# Mutations in an antibody Fv against a Rhabditida leucine-rich repeat protein

Target, a leucine-rich repeat-containing domain protein from Rhabditida (possibly a single domain): MYSLEYLDLRNNAIETVESVYPLGSLPCLEALYLKGNPVRKVVEYRTRLLEAFGERNWEVRLDGKAPDDRERDTVRLRLALRRAREEKEEKERKRREKIEEKIRRCY

Starting Fv: VH: EVQLVESGGGLVQPGGSLRLSCAASGFTGDYYLDHWVRQAPGKGLEWVAYILEPAGDTYYADSVKGRFTISADTSKNTAYLQMNSLRAEDTAVYYCARVLLHLDSGGSFTNRFAYWGQGTLVTVSS VL: DIQMTQSPSSLSASVGDRVTITCRASQSIYNYLAWYQQKPGKAPKLLIYSASTLQSGVPSRFSGSRSGTDFTLTISSLQPEDFATYYCQQNFYFRGTFGQGTKVEIK

The site lay mainly along an arginine-rich helical stretch of the target. Target Leu77 and Leu81 offered a hydrophobic patch, covered by VH Tyr31, VH Leu33, VH Leu52, VH Phe109 and VL Phe94. Around it, the starting Fv made polar contacts with target Glu44, Arg48, Arg70, Arg76, Arg78, Arg83 and Lys88.

Binder residues are marked VH or VL, and unmarked residues belong to the target. Numbering is sequential along each chain and follows no antibody scheme. All structures and rankings were computed, and no affinity was measured. Each design was made from, and compared with, the best one so far, called the working design.

## VH glycine 106 to proline

Mutating VH glycine 106 to proline in CDR-H3 gave a design that ranked far higher than the start and became the working design. The glycine backbone had hydrogen-bonded to Arg48, whereas proline only grazed Val43 and Arg48. Nearby, VH Leu103 gained packing against Arg78 and Arg82 and a backbone hydrogen bond to Arg78. VH Gly107 lost its bond to Arg78, VH Asp30 its salt bridge with Lys88, and VH Tyr31 its contact with Ala84. Proline restricts the backbone, so it may have favored a loop shape that seated VH Leu103 on the helix.

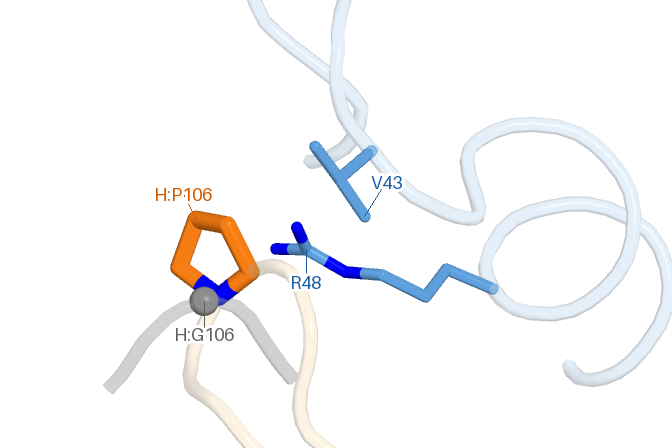
VH glycine 106 to proline beside Val43 and Arg48, with the old residue in gray, the new one in orange and target residues in blue. Only one of the repeated predictions is pictured each time, with dashes for its possible hydrogen bonds; the description keeps to bonds found in a majority of the models.

## VH leucine 103 to tyrosine

With VH leucine 103 changed to tyrosine, the design ranked lower, and leucine was kept. Tyrosine preserved the contacts with Arg78, Leu81 and Arg82, reached Arg85 and hydrogen-bonded to Glu51. However, VH Asp104 lost its salt bridge with Arg82, and VH Phe109 its backbone hydrogen bond to Glu44. Accommodating the larger ring may have cost the loop more than the added contacts returned.

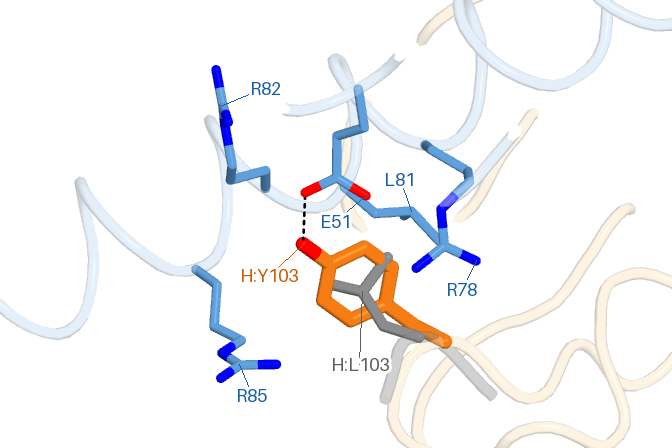
VH leucine 103 to tyrosine among Glu51, Arg78, Leu81, Arg82 and Arg85.

## VH aspartate 104 to leucine

The mutation of VH aspartate 104 to leucine underperformed heavily in silico and was dropped. Salt bridges with Arg82 and Arg85 gave way to packing against Arg48. VH Leu103 also stopped packing against Arg78 and Arg82, and VH Phe109 lost its bond to Glu44. The carboxylate probably helped tether CDR-H3 to this positively charged part of the helix.

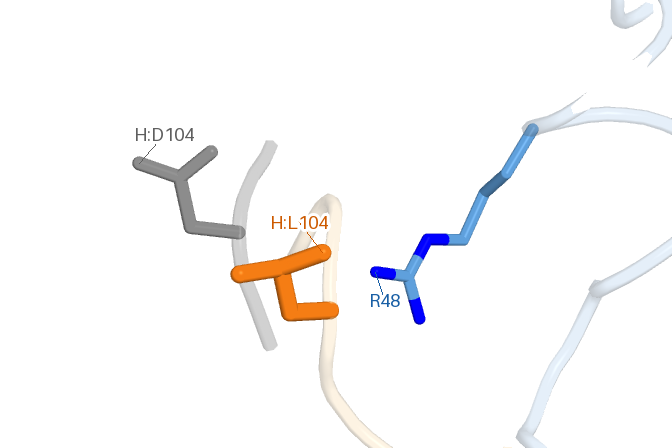
VH aspartate 104 to leucine near Arg48, with the old binder superimposed on the new pose.

## VL tyrosine 32 to valine

Changing VL tyrosine 32 to valine in CDR-L1 produced a design that ranked far lower, so tyrosine stayed. In the working design, it lay against Arg70 and hydrogen-bonded to it. Valine, shorter and without a hydroxyl, scarcely reached that arginine. VH Leu103 and VH Asp104 also lost contacts with Arg82, suggesting that the tyrosine helped position the whole Fv.

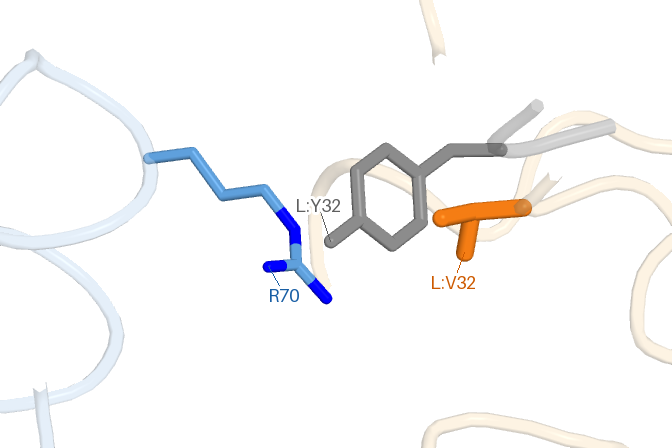
VL tyrosine 32 to valine next to Arg70.

## VH proline 106 to valine

The design carrying VH proline 106 to valine ranked far lower and was discarded. Backbone hydrogen bonds seen with glycine returned, from VH position 106 to Arg48 and from VH Gly107 to Arg78, and VH Thr58 gained one to Arg76. Meanwhile, VH Leu103 lost its hold on Arg78 and Arg82. Because valine is also small and nonpolar, the result pointed to backbone restraint as the likely advantage of proline.

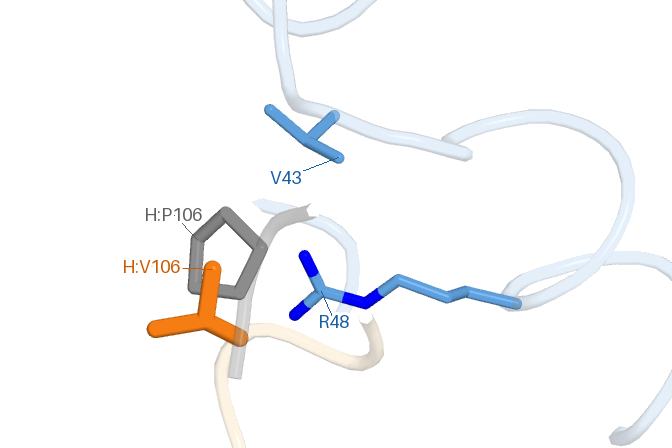
VH proline 106 to valine beside Val43 and Arg48.

## VH leucine 103 to isoleucine, VH serine 108 to glycine and VL phenylalanine 94 to proline

Together, VH leucine 103 to isoleucine, VH serine 108 to glycine and VL phenylalanine 94 to proline ranked far lower, and none was retained. The pose shifted, and VH Ile103 met Leu81 and Arg85 but not Arg78 or Arg82. VH Gly108 lacked the serine's backbone bond to Glu44, while VL Pro94 kept Leu77 but lost Thr74. Further polar contacts with Glu44, Arg70 and Arg82 disappeared. All these mutations can alter backbone preferences, and their effects could not be separated.

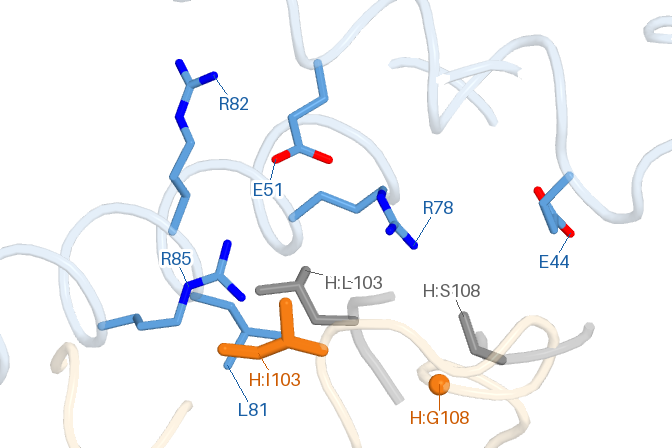
VH leucine 103 to isoleucine and VH serine 108 to glycine with Glu44, Glu51, Arg78, Leu81, Arg82 and Arg85.

## VL phenylalanine 92 to tyrosine

Mutating VL phenylalanine 92 to tyrosine in CDR-L3 left the ranking essentially unchanged, and phenylalanine remained. Either ring rested against Arg70. The tyrosine added a backbone hydrogen bond to that residue without evident benefit.

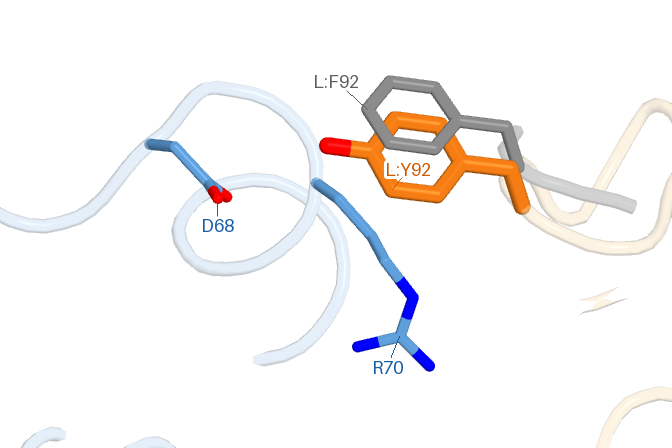
VL phenylalanine 92 to tyrosine near Asp68 and Arg70.

## VL tyrosine 93 to isoleucine

The mutation of VL tyrosine 93 to isoleucine outperformed the working design in silico and was carried forward. Tyrosine had packed against Asp69, whereas isoleucine contacted both Asp69 and Asp73. The neighboring VL Phe94 gained a backbone hydrogen bond to Asp73, so the smaller, branched side chain may have let CDR-L3 settle closer to the helix.

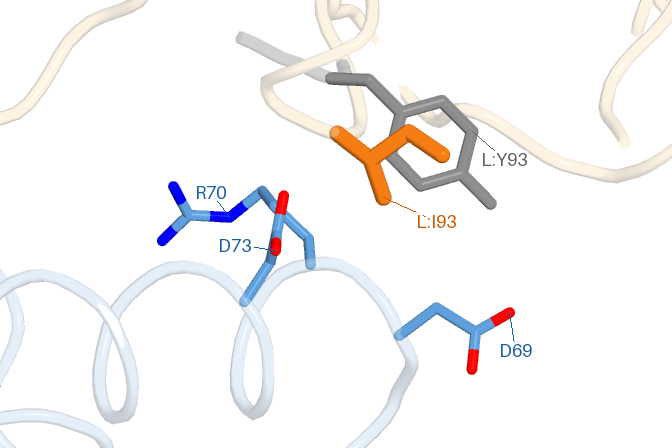
VL tyrosine 93 to isoleucine with Asp69, Arg70 and Asp73.

## VH proline 54 to valine, aspartate 104 to arginine and phenylalanine 109 to isoleucine

A design combining VH proline 54 to valine, VH aspartate 104 to arginine and VH phenylalanine 109 to isoleucine ranked far lower and was set aside. VH Val54 packed against Ala84, but VH Arg104 found no stable partner in place of the salt bridges with Arg82 and Arg85. VH Ile109 made a backbone bond to Arg70 and lacked the ring's packing across Thr74, Leu77, Arg78 and Leu81. Charge repulsion and lost aromatic packing were both plausible causes, though neither was isolated.

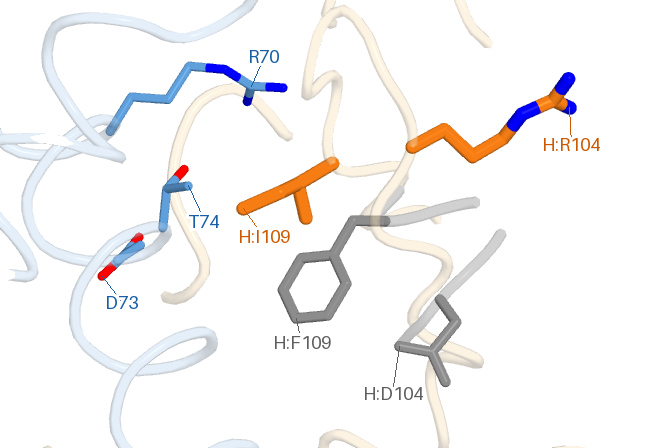
VH phenylalanine 109 to isoleucine and VH aspartate 104 to arginine, with Arg70, Asp73 and Thr74 drawn and the old binder superimposed on the new pose.

## VL phenylalanine 94 to methionine

With VL phenylalanine 94 changed to methionine, the design ranked about level and was not adopted. Methionine kept the backbone bond to Asp73 and the packing against Asp73 and Leu77, losing only Thr74. A flexible hydrophobic side chain appeared able to stand in for the ring.

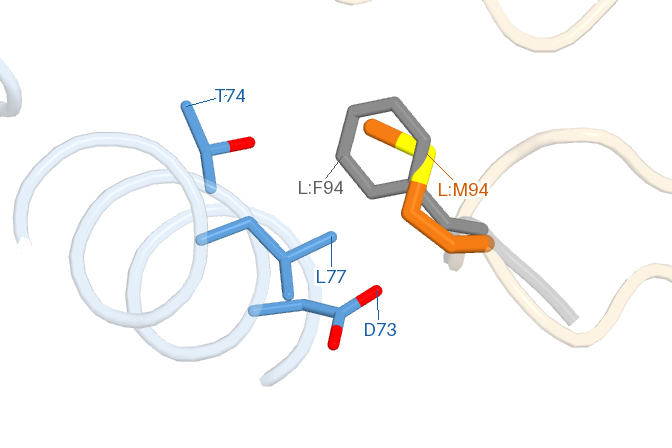
VL phenylalanine 94 to methionine beside Asp73, Thr74 and Leu77.

## VH tyrosine 50 to isoleucine, VH proline 54 to valine and VL isoleucine 93 to arginine

The combination of VH tyrosine 50 to isoleucine, VH proline 54 to valine and VL isoleucine 93 to arginine underperformed by a wide margin in silico and was dropped. VL Arg93 formed salt bridges with Asp69 and Asp73, and VH Val54 met Ala84, while VH Ile50 lost the tyrosine's hydrogen bond to Arg76. That loss may have mattered, but the contacts, mostly gains, did not readily explain so large a fall.

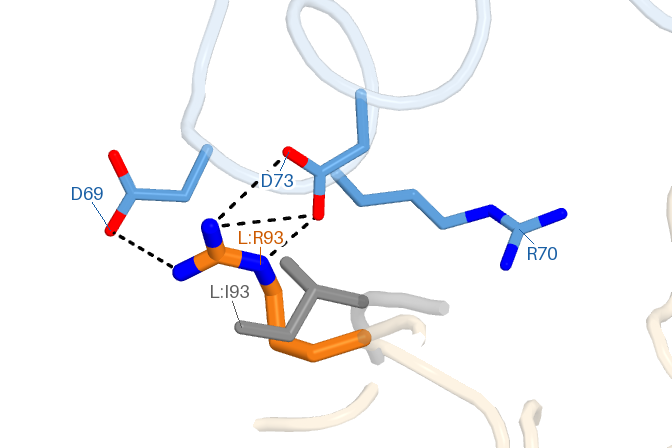
VL isoleucine 93 to arginine with Asp69, Arg70 and Asp73.

## VH proline 54 to tyrosine, leucine 103 to valine and phenylalanine 109 to valine

Changing VH proline 54 to tyrosine, VH leucine 103 to valine and VH phenylalanine 109 to valine gave a design that ranked far lower, so the working design stood. In a shifted pose, VH Tyr54 only brushed Ala84, and VH Val103 hardly reached Leu81 and Arg85. VH Val109 exchanged the ring's packing for a backbone bond to Arg70. Shrinking both CDR-H3 side chains probably left the hydrophobic patch poorly covered, although no single mutation could be blamed.

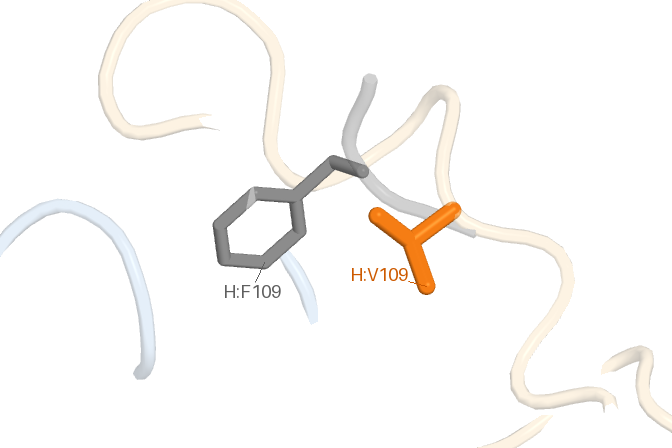
VH phenylalanine 109 to valine, with the old binder superimposed on the new pose and no target residue near enough to draw.

## VL tyrosine 30 to glycine

The mutation of VL tyrosine 30 to glycine made no appreciable difference to the ranking and was not kept. Tyrosine had only skimmed Asp68, and glycine made no lasting contact, consistent with a peripheral position.

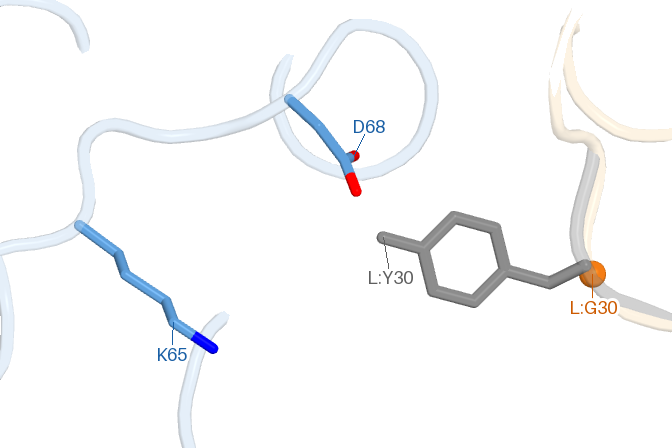
VL tyrosine 30 to glycine near Lys65 and Asp68.

## VH tyrosine 31 to glutamate, tyrosine 59 to glutamate and histidine 102 to asparagine

The design with VH tyrosine 31 to glutamate, VH tyrosine 59 to glutamate and VH histidine 102 to asparagine ranked higher and became the working design. VH Glu31 in CDR-H1 preserved the packing against Leu81 and added a salt bridge with Arg85. VH Glu59 in CDR-H2 turned a marginal contact with Arg76 into a salt bridge. VH Asn102 hydrogen-bonded to Arg85, where histidine had lacked a steady partner, and VH Leu101 gained packing against Leu81. Better pairing with the target's arginines was a likely explanation, but the credit belonged to the set.

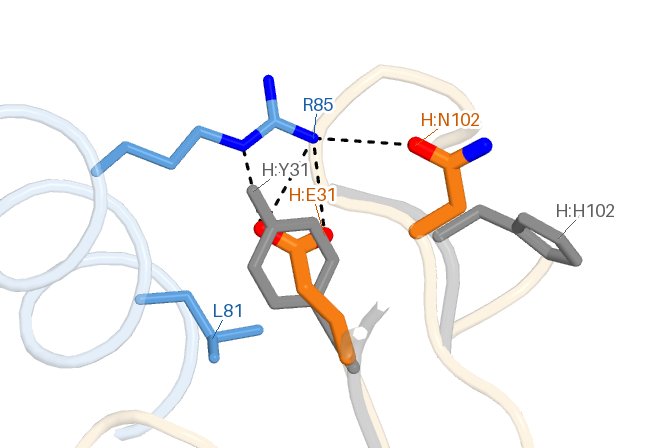
VH tyrosine 31 to glutamate and VH histidine 102 to asparagine beside Leu81 and Arg85.

## VH aspartate 30 to glutamine

After mutation of VH aspartate 30 to glutamine, the design ranked about the same, and aspartate stayed. Its salt bridge with Lys88, present again in the working design, dwindled to a glancing contact. This charge pair at the edge of the site apparently contributed little.

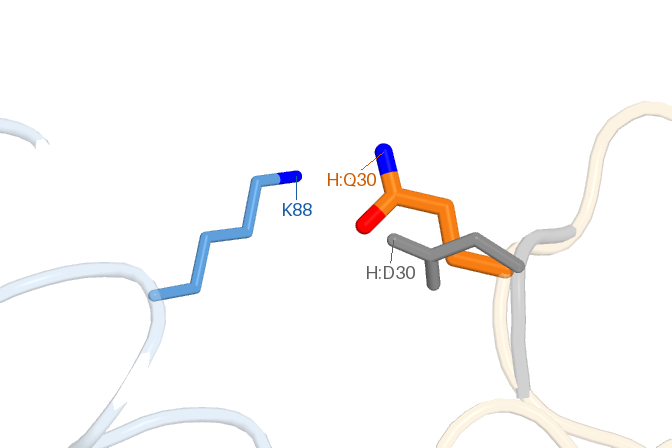
VH aspartate 30 to glutamine next to Lys88.

## VH leucine 33 to valine, VH leucine 52 to phenylalanine and VL phenylalanine 92 to aspartate

Introduced together, VH leucine 33 to valine, VH leucine 52 to phenylalanine and VL phenylalanine 92 to aspartate greatly underperformed in silico and were discarded. VH Val33 no longer reached Leu77, while VH Phe52 kept Leu77 and Leu81 and took over Ala80 from VH Ala55. VL Asp92 formed a salt bridge with Arg70 but sat close to the like-charged Asp73, and VL Tyr32 lost its hydrogen bond to Arg70. Repulsion, altered packing or both may have been responsible.

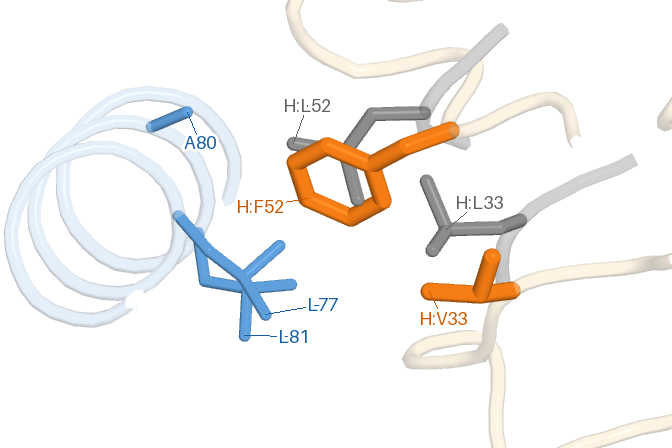
VH leucine 52 to phenylalanine and VH leucine 33 to valine with Leu77, Ala80 and Leu81.

## The final design and what the predictions favored

The best design carried VH glycine 106 to proline, VL tyrosine 93 to isoleucine, VH tyrosine 31 to glutamate, VH tyrosine 59 to glutamate and VH histidine 102 to asparagine. It ranked far higher than the start, and its interface was predicted with confidence.

Final Fv: VH: EVQLVESGGGLVQPGGSLRLSCAASGFTGDEYLDHWVRQAPGKGLEWVAYILEPAGDTEYADSVKGRFTISADTSKNTAYLQMNSLRAEDTAVYYCARVLLNLDSPGSFTNRFAYWGQGTLVTVSS VL: DIQMTQSPSSLSASVGDRVTITCRASQSIYNYLAWYQQKPGKAPKLLIYSASTLQSGVPSRFSGSRSGTDFTLTISSLQPEDFATYYCQQNFIFRGTFGQGTKVEIK

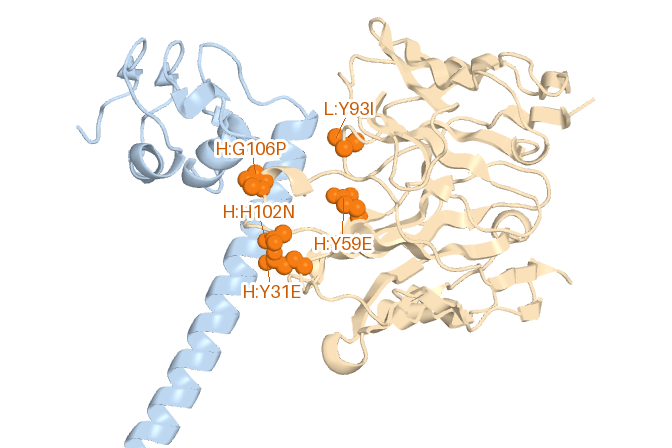
The whole final complex, with the target in pale blue, the binder in pale orange and side chains that differ from the start as orange spheres.

The predictions favored substantial hydrophobic side chains over Leu77 and Leu81: leucines at VH 33, 52 and 103, phenylalanine at VH 109, and phenylalanine or methionine at VL 94. Support for VH 33, 52 and 109 came only from contacts and combined mutations. Proline at VH 106 and isoleucine at VL 93 were preferred, probably for how they placed their loops.

Around that center, the predictions favored acidic or hydrogen-bonding partners for the target's arginines. Single mutations supported VH Asp104 near Arg82 and Arg85, and VL Tyr32 against Arg70. VH Glu31 and VH Asn102 facing Arg85, and VH Glu59 facing Arg76, were supported as a group. VH 30 and VL 30 tolerated the changes tried, and VL 92 accepted either phenylalanine or tyrosine.

The predictions disfavored removing the negative charge at VH 104, shortening VL Tyr32, and placing tyrosine at VH 103 or valine at VH 106. Combinations that shrank the central hydrophobic residues also ranked far lower, even when they added hydrogen bonds or salt bridges elsewhere.